Substitutions in a minibinder against a Gemmiger HTH domain-containing protein

The starting design was an 87-residue helical minibinder, modelled with its first three helices against the C-terminal region of an HTH domain-containing protein from Gemmiger. All structures and outcomes here are computed predictions, and none was measured in the lab.

Target: MFLTAINNGEKISLYERRRRLITVLYERQNDTIGNLAFEFSVSSHTIRNDIRVLELEYPIYTKMGAGGGVFILDSSRLQQRWLTVRQRELLMDVCGILDDEQTLMMKSIIGGLSP

Starting design: SLVPSILIYLIEVIMAETDEELEKWRVKLQKRLREVKARGGLSKEEKDVLASFYMEAFLIAKAYVEGDTLENTKRKHNELKKRIEAQ

The two are predicted to dock like this:
């Protein structure tokens, strides 16, 4: 139901889609690329590109053939560990009292802790 | 200095488990931010201290996202709060 609410927005950013994709994979442990493409309303090519990028940071991989798809190597408790929208907004408020370089660094890090 | 309290409230925002808990720390944090604004901001030294401890708090949260336990995360954040209070 997490994906259904997200898809009502029609245009979500690349970063939001990828964060939501990793959350779904941790919840389900695996899924097919076709099913993910359908749920996110994007092409299978787009999902494959997302997975390629996410593989750099998360323990996910793809398998080909029957029973194939996208898999999590370590399925433990990473779900719901992300900062909520409200928490991120408050943490971003603090950046307003830092200098420009510090602000850029903190915004990048806060974004990395978001689903 | 306002920096230690800002850092403590930031850690509590990161650790908050309920909306009620988050609202408690939001009010405190925003009051401190207004006080900083009213005095004309932070010195460069204060900004550097804030950014350094803020980064440490985020690294603890990042480890949690990557698989560290909730208990270990809370322990590390509490230890960080003690170091902040000793400043």
């Amino acid at each position: 139901m997490f994906l259904t609410a997200i898809n009502n927005g029609e245009k979500i950013s690349l970063y939001e889609r990828r964060r939501r994709l990793i959350t779904v994979l941790y919840e389900r442990q695996n899924d097919t690329i076709g099913n993910l493409a359908f749920e996110f309303s994007v092409s299978s090519h787009t999902i494959r590109n997302d997975i390629r990028v996410l593989e750099l940071e998360y323990p996910i991989y793809t398998k080909m053939g029957a029973g194939g798809g996208v898999f999590i190597l370590d399925s433990s408790r990473l779900q719901q560990r992300w900062l909520t929208v409200r928490q991120r907004e408050l943490l971003m408020d603090v950046c307003g009292i830092l200098d420009d370089e510090q602000t850029l660094m903190m915004k990048s890090i806060i974004g990395g802790l978001s689903p | 200095s306002l920096v230690p309290s800002i850092l403590i409230y930031l850690i509590e925002v990161i650790m908050a488990e309920t909306d009620e808990e988050l609202e408690k720390w939001r009010v405190k944090l925003q009051k401190r931010l207004r006080e900083v604004k009213a005095r004309g901001g932070l010195s460069k030294e204060e900004k550097d201290v804030l950014a350094s401890f803020y980064m440490e708090a985020f690294l603890i949260a990042k480890a949690y996202v990557e698989g560290d336990t909730l208990e270990n995360t809370k322990r590390k954040h509490n230890e960080l709060k003690k170091r902040i209070e000793a400043q």

On binder helix 1, V13 and I14 made backbone hydrogen bonds to target Q87. Helix 2 ran along target L90, V94 and I97, while helix 3 set Y54, M55 and F58 against a hydrophobic patch around target M106. Salt bridges linked E23 to target R86 and K44 to target D99. Residues belong to the binder unless marked as the target's, and "the template" means the best design at that point.

1. The candidate with I14Q, K47V and D48L was predicted to have lower affinity. In the template, I14 lay against target L91, K47 rested on target L98, and D48 hydrogen-bonded to target Q102. The candidate had no reliable pose, but making a hydrophobic contact polar while removing a hydrogen-bonding side chain could account for the loss.

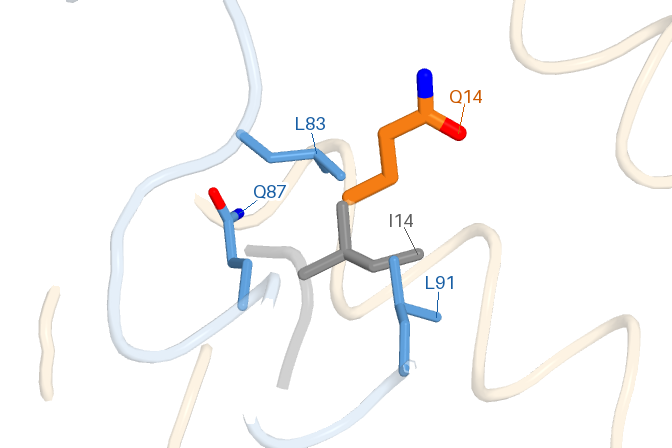
I14Q beside target L83, Q87 and L91, with the old side chain gray, the new one orange and target residues blue. In every panel, a dashed line is a polar contact in that particular model; the text goes by what most predictions agree on, which may be fewer bonds.

2. Adding E23L and Y64D was expected to weaken binding. E23 had paired with target R86, and Y64 had lain against target R81. Leucine cannot form a salt bridge, and aspartate, though opposite in charge to arginine, lacks a broad ring for it to rest on. Either might have mattered, but the new contacts could not be modelled with confidence.

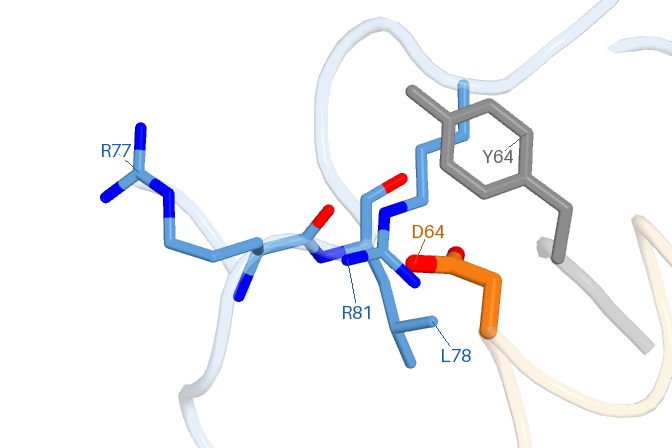
Y64D overlaid on the template's pose, near target R77, L78 and R81.

3. A16E with F58E made predicted binding weaker. A16 had only grazed target Q87, whereas F58 had sat among target L91, M106, I109, I110 and L113. The cost of burying a carboxylate there is the likeliest explanation, although the substitutions came together and no dependable complex emerged.

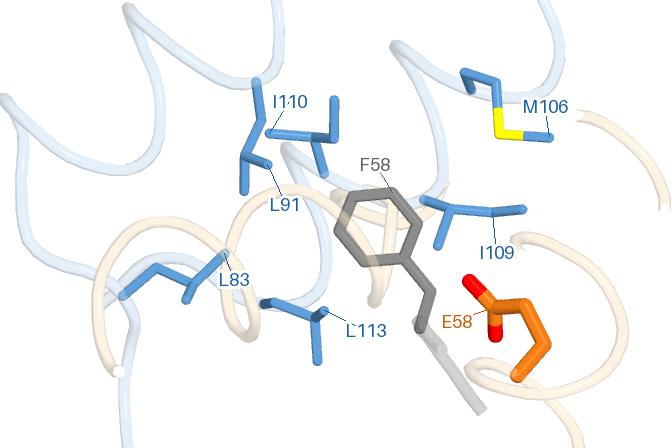
F58E overlaid on the template's pose, among target L91, M106, I109, I110 and L113.

4. The L22K and K62M pair was computed to lower affinity. L22 had touched target R86, Q87 and L90, and K62 had leaned on target L113. A lysine at 22 might repel target R86, but the candidate's placement was uncertain, and losing K62 could also have contributed.

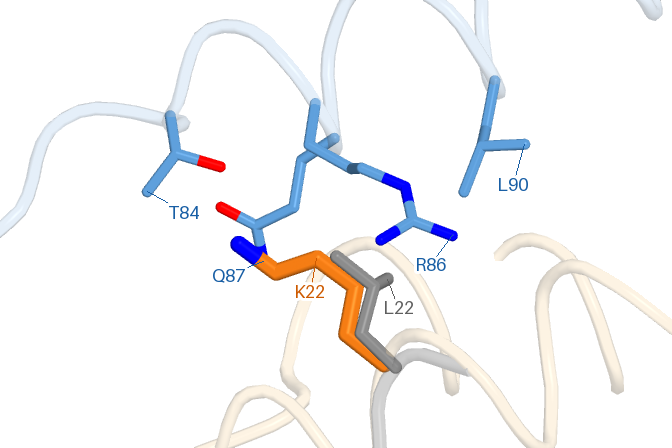
L22K overlaid on the template's pose, near target R86, Q87 and L90.

5. Introducing L10I, E23H and Q30I was expected to leave binding about the same. In a shifted pose, position 10 moved from target L91 to target V94 and M106, while I30 stayed on target L90. The salt bridges to target R86 and D99 both disappeared, and I6 reached target I97. Those bridges therefore looked replaceable, at least where other contacts formed. The template was unchanged.

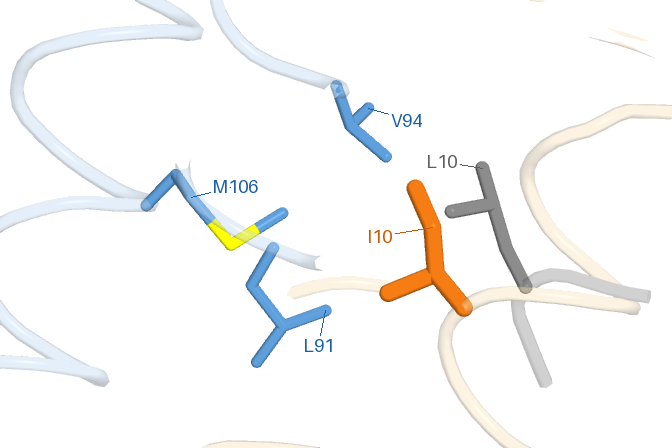
L10I with target L91, V94 and M106, the old binder superposed on the new pose.

6. E23Y, K47L and L50Q made modelled binding weaker. They replaced the salt-bridge partner of target R86, a lysine lying on target L98, and a leucine covering target I97 and L98. No trustworthy pose resulted. Since candidate 5 had tolerated losing E23, a polar glutamine facing hydrophobic residues is a reasonable suspect.

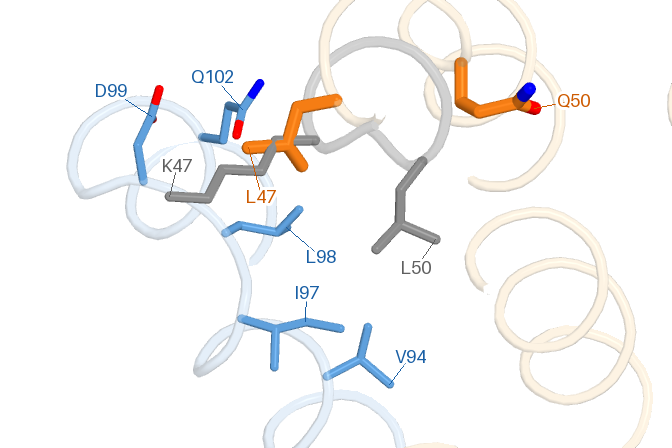
K47L and L50Q overlaid on the template's pose, near target V94, I97, L98 and D99.

7. The candidate carrying A51L and V65I was predicted to lose affinity. A51 had fitted against target Q102, and V65 against target R81 and W82. Both substitutions added bulk at existing contacts, so the fit may have suffered, though the model was too uncertain to show how.

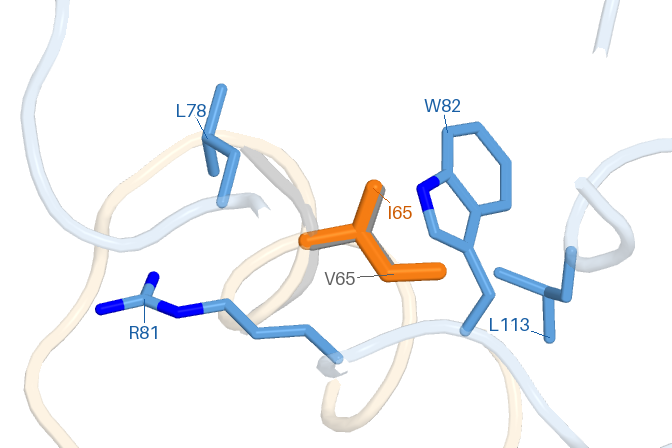
V65I overlaid on the template's pose, beside target R81, W82 and L113.

8. Adding K47R, M55L and F58L was expected to make binding much tighter. The pose shifted, and R47 held no steady contact where lysine had met target L98. Of methionine's partners, target M105, M106 and I109, L55 kept only the first. L58 covered that same group, giving up phenylalanine's contacts with target L91, I110 and L113. Elsewhere, I6 met target I97, L50 met target Q102, and Y54 hydrogen-bonded to that glutamine's backbone, while the K44 salt bridge and D48 hydrogen bond were lost. The leucines may have let helix 3 settle better while keeping its face hydrophobic, but no substitution was isolated. This candidate became the template.

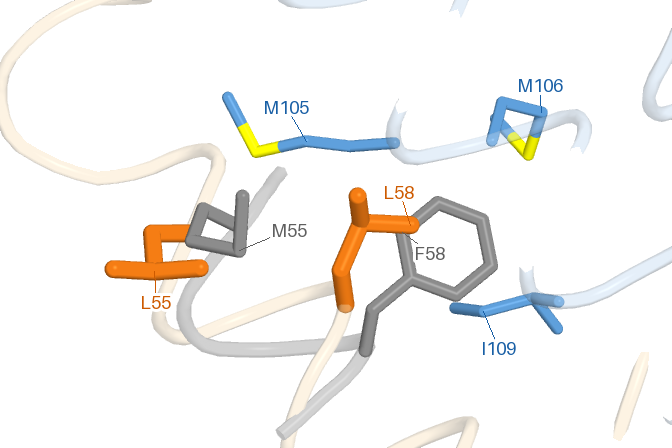
F58L and M55L with target M105, M106 and I109, the old binder superposed on the new pose.

9. K62N with K76I made predicted binding much weaker. K62 had rested on target I109, whereas N62 only brushed target L113. Position 76 had no lasting contact in either form. The binder moved, and although it gained some contacts, Y64 and D68 lost backbone hydrogen bonds to target R81. Lysine's long aliphatic stem may have supplied packing that asparagine could not.

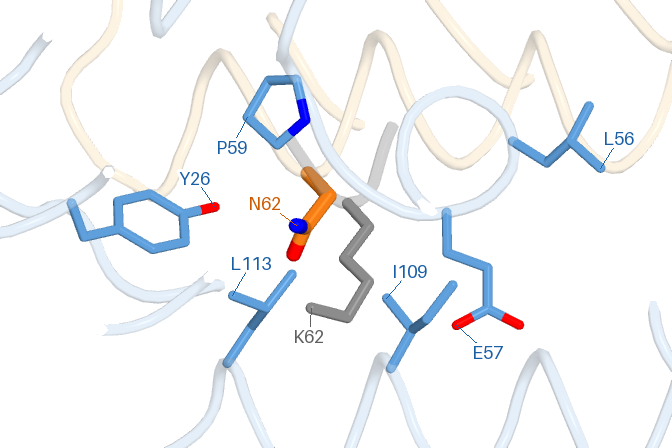
K62N near target L56, E57, P59, I109 and L113.

10. The E66D and R75K pair was computed to roughly preserve affinity. Position 66 went from skimming target Q79 and Q80 to skimming target P59, L73 and Q80, and position 75 stayed off the interface. Conserving charge at peripheral sites plausibly changed little. New contacts from K62 to target E55 brought no clear benefit, and the template stayed.

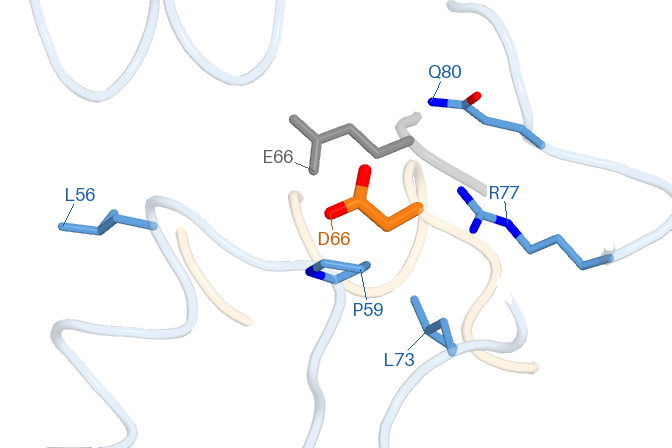
E66D near target P59, L73, R77 and Q80.

11. Introducing Y54H, G67W and N72L was expected to weaken binding greatly. Y54 had nestled among target L98, Q102 and M105, hydrogen-bonding to the glutamine's backbone. G67 lay in a loop at the interface rim, and N72 had no steady partner. The candidate could not be placed reliably. A smaller, more polar histidine may have filled the tyrosine's site poorly, or tryptophan may have strained the glycine loop.

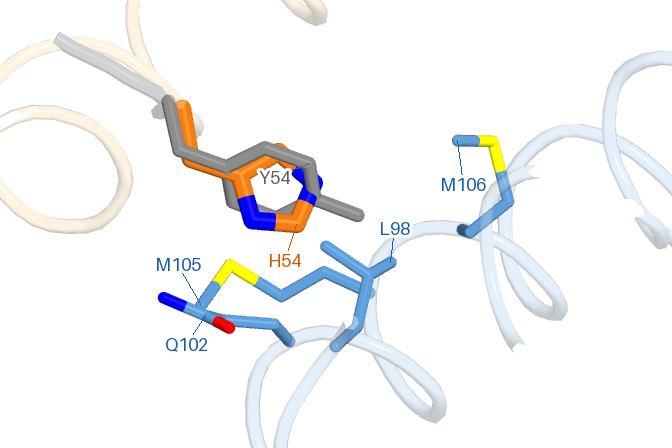
Y54H overlaid on the template's pose, among target L98, Q102, M105 and M106.

12. L10A with V65L made modelled binding stronger. A10 only grazed target L91 and V94, where leucine had pressed against the former. L65 kept the contact with target L113 and added target W82, but lacked valine's backbone hydrogen bond to target R81. The pose shifted, separating L50 from target Q102 and K62 from target I109. A smaller residue at 10 may have eased the fit, though the contacts do not clearly explain the gain. Both substitutions entered the template.

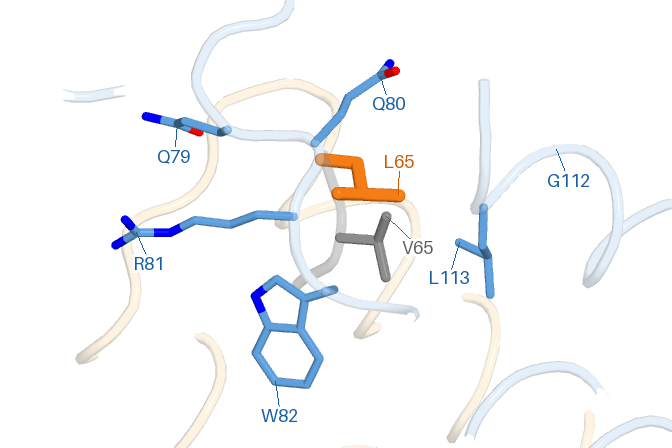
V65L with target R81, W82 and L113, the old binder superposed on the new pose.

13. The candidate with V13E, T18V and D48T was predicted to have far lower affinity. V13 had been tucked against target Q87, L90 and L91, D48 had hydrogen-bonded to target Q102 in this template, and T18 had no stable contact. No credible pose remained. Charge beside the target's leucines seems the likelier problem, since candidate 8 had improved even while losing the D48 bond.

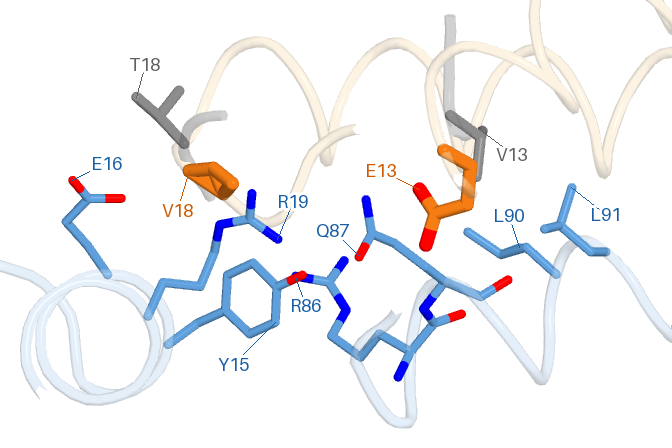
V13E and T18V overlaid on the template's pose, with target residues including R86, Q87, L90 and L91.

14. Adding A16L and L22G was expected to make little difference to binding. Glycine gave up leucine's contacts with target R86, Q87 and L90, while loop position 16 went from a glancing touch to a backbone hydrogen bond with target Q87. In the shifted pose, L29 reached target L90 and R47 formed a salt bridge with target D99. Gains may have offset losses, and the template was retained.

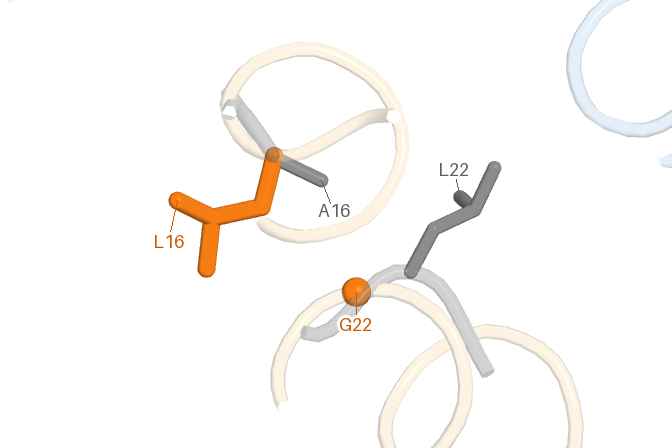
L22G and A16L, the old binder superposed on the new pose, with no target residue near enough to draw.

15. E17Q, L33H and L70K made predicted binding weaker. On helix 2, L33 had spanned target D93, V94 and I97, but histidine reached only the last. The binder shifted, and Q30 lost both its contact with target L90 and its hydrogen bond to target D93. Positions 17 and 70 had no steady contacts before or after, which points toward poorer hydrophobic packing at 33, although effects on the binder's own fold remain possible.

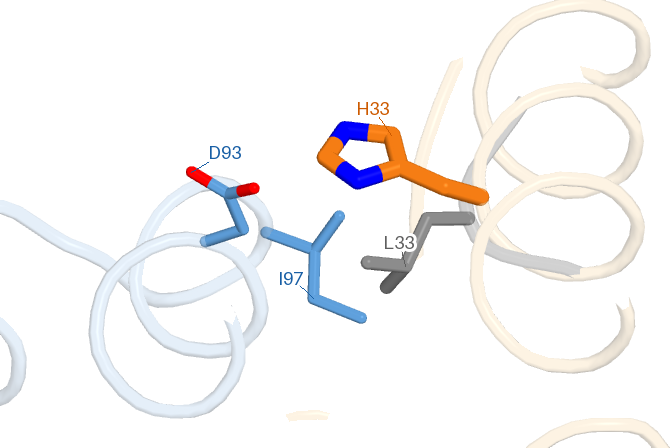
L33H with target D93 and I97, the old binder superposed on the new pose.

16. The combination of T18E, D19Y and A51L was computed to lower affinity. Position 18 remained out of contact, and Y19 lay against target R86 where aspartate had formed a salt bridge. L51 extended beyond target Q102 to target L98 and M106, while Q30 lost its hydrogen bond to target D93. The extra packing apparently did not make up for the lost polar contacts. A51L had also been part of candidate 7, which suggests, without proving, that this site suits a small residue.

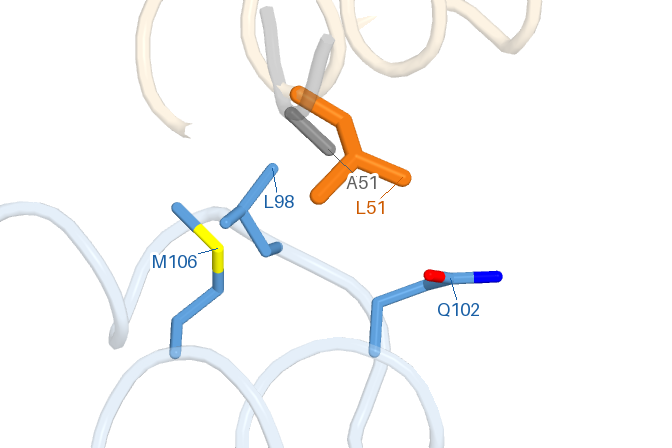
A51L beside target L98, Q102 and M106.

17. Introducing D19L and A61M was expected to leave binding essentially unchanged. L19 lost the salt bridge to target R86, and M61 touched target L113 just as alanine had. Unless the two effects cancelled, neither that bridge nor extra bulk at 61 counted for much, so the bridge alone probably did not explain candidate 16. Neither substitution was kept.

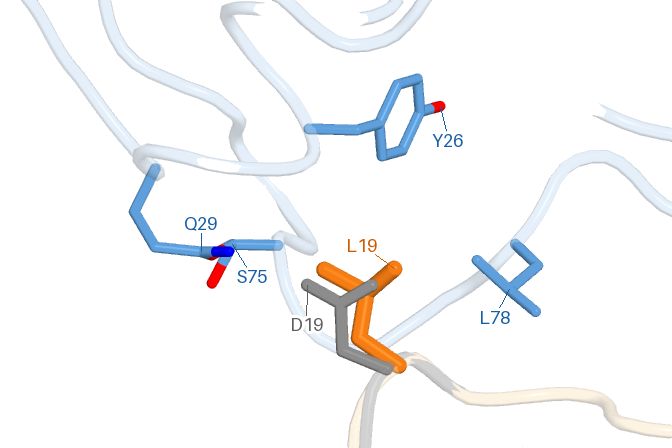
D19L with target Y26, Q29, S75 and L78, the old binder superposed on the new pose.

18. L65V with T73Y made computed binding stronger. The restored valine kept leucine's contacts with target W82 and L113, position 73 on helix 4 had no steady contact either way, and L58 lost touch with target I109. The contacts do not explain this gain, though it showed that leucine at 65 was dispensable. Both substitutions were carried forward.

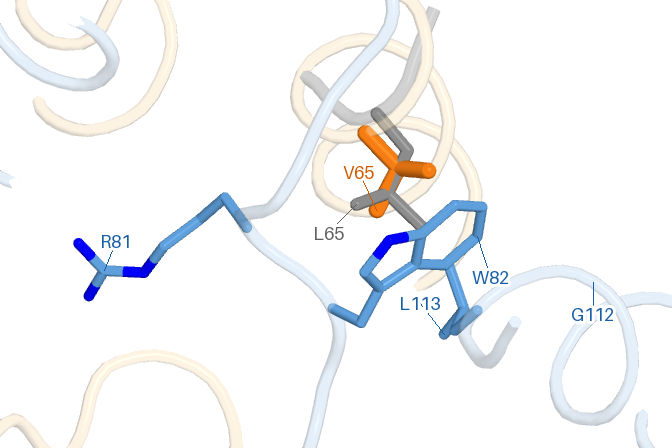
L65V with target R81, W82, G112 and L113, the old binder superposed on the new pose.

Candidate 18 was the best overall. It ranked far above the start, had a confidently predicted interface, and differed from the starting design by L10A, K47R, M55L, F58L and T73Y.

Final design: SLVPSILIYAIEVIMAETDEELEKWRVKLQKRLREVKARGGLSKEERDVLASFYLEALLIAKAYVEGDTLENYKRKHNELKKRIEAQ

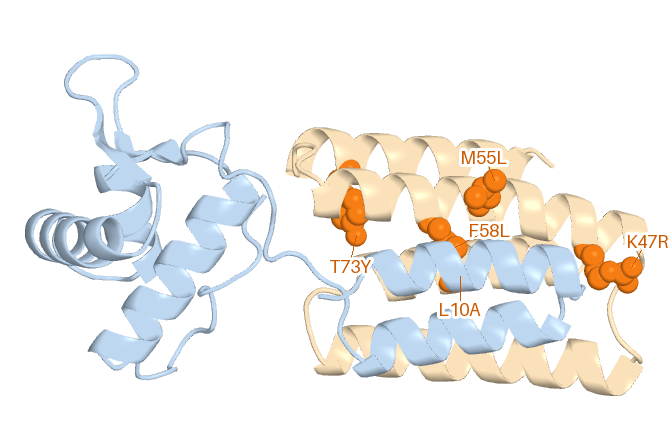
The whole final complex, with the target pale blue, the binder pale orange and side chains that differ from the start as orange spheres.

For this target, the predictions favored a hydrophobic face of moderately sized side chains. V13 and I14 covered target L90 and L91 while their backbones bonded to target Q87. L29, L33, V36 and L42 lined target V94 and I97. On helix 3, Y54 supplied a ring against target L91, V94 and M106 along with a hydrogen bond to the target's backbone, leucines at 55 and 58 covered target M105, M106 and I110, and V65 met target W82 and L113. Alanine at 10 and 51, arginine at 47 and tyrosine at 73 belonged to the favored combination, though none was tested alone.

The predictions disfavored candidates that put charge at 13 or 58, more polar residues at 14, 33, 50 or 54, leucine at 51, or a replacement for lysine at 62, always alongside other substitutions. Salt bridges at the rim looked more negotiable, so the modelled priority was a well-fitted nonpolar center, kept free of charge and unnecessary bulk.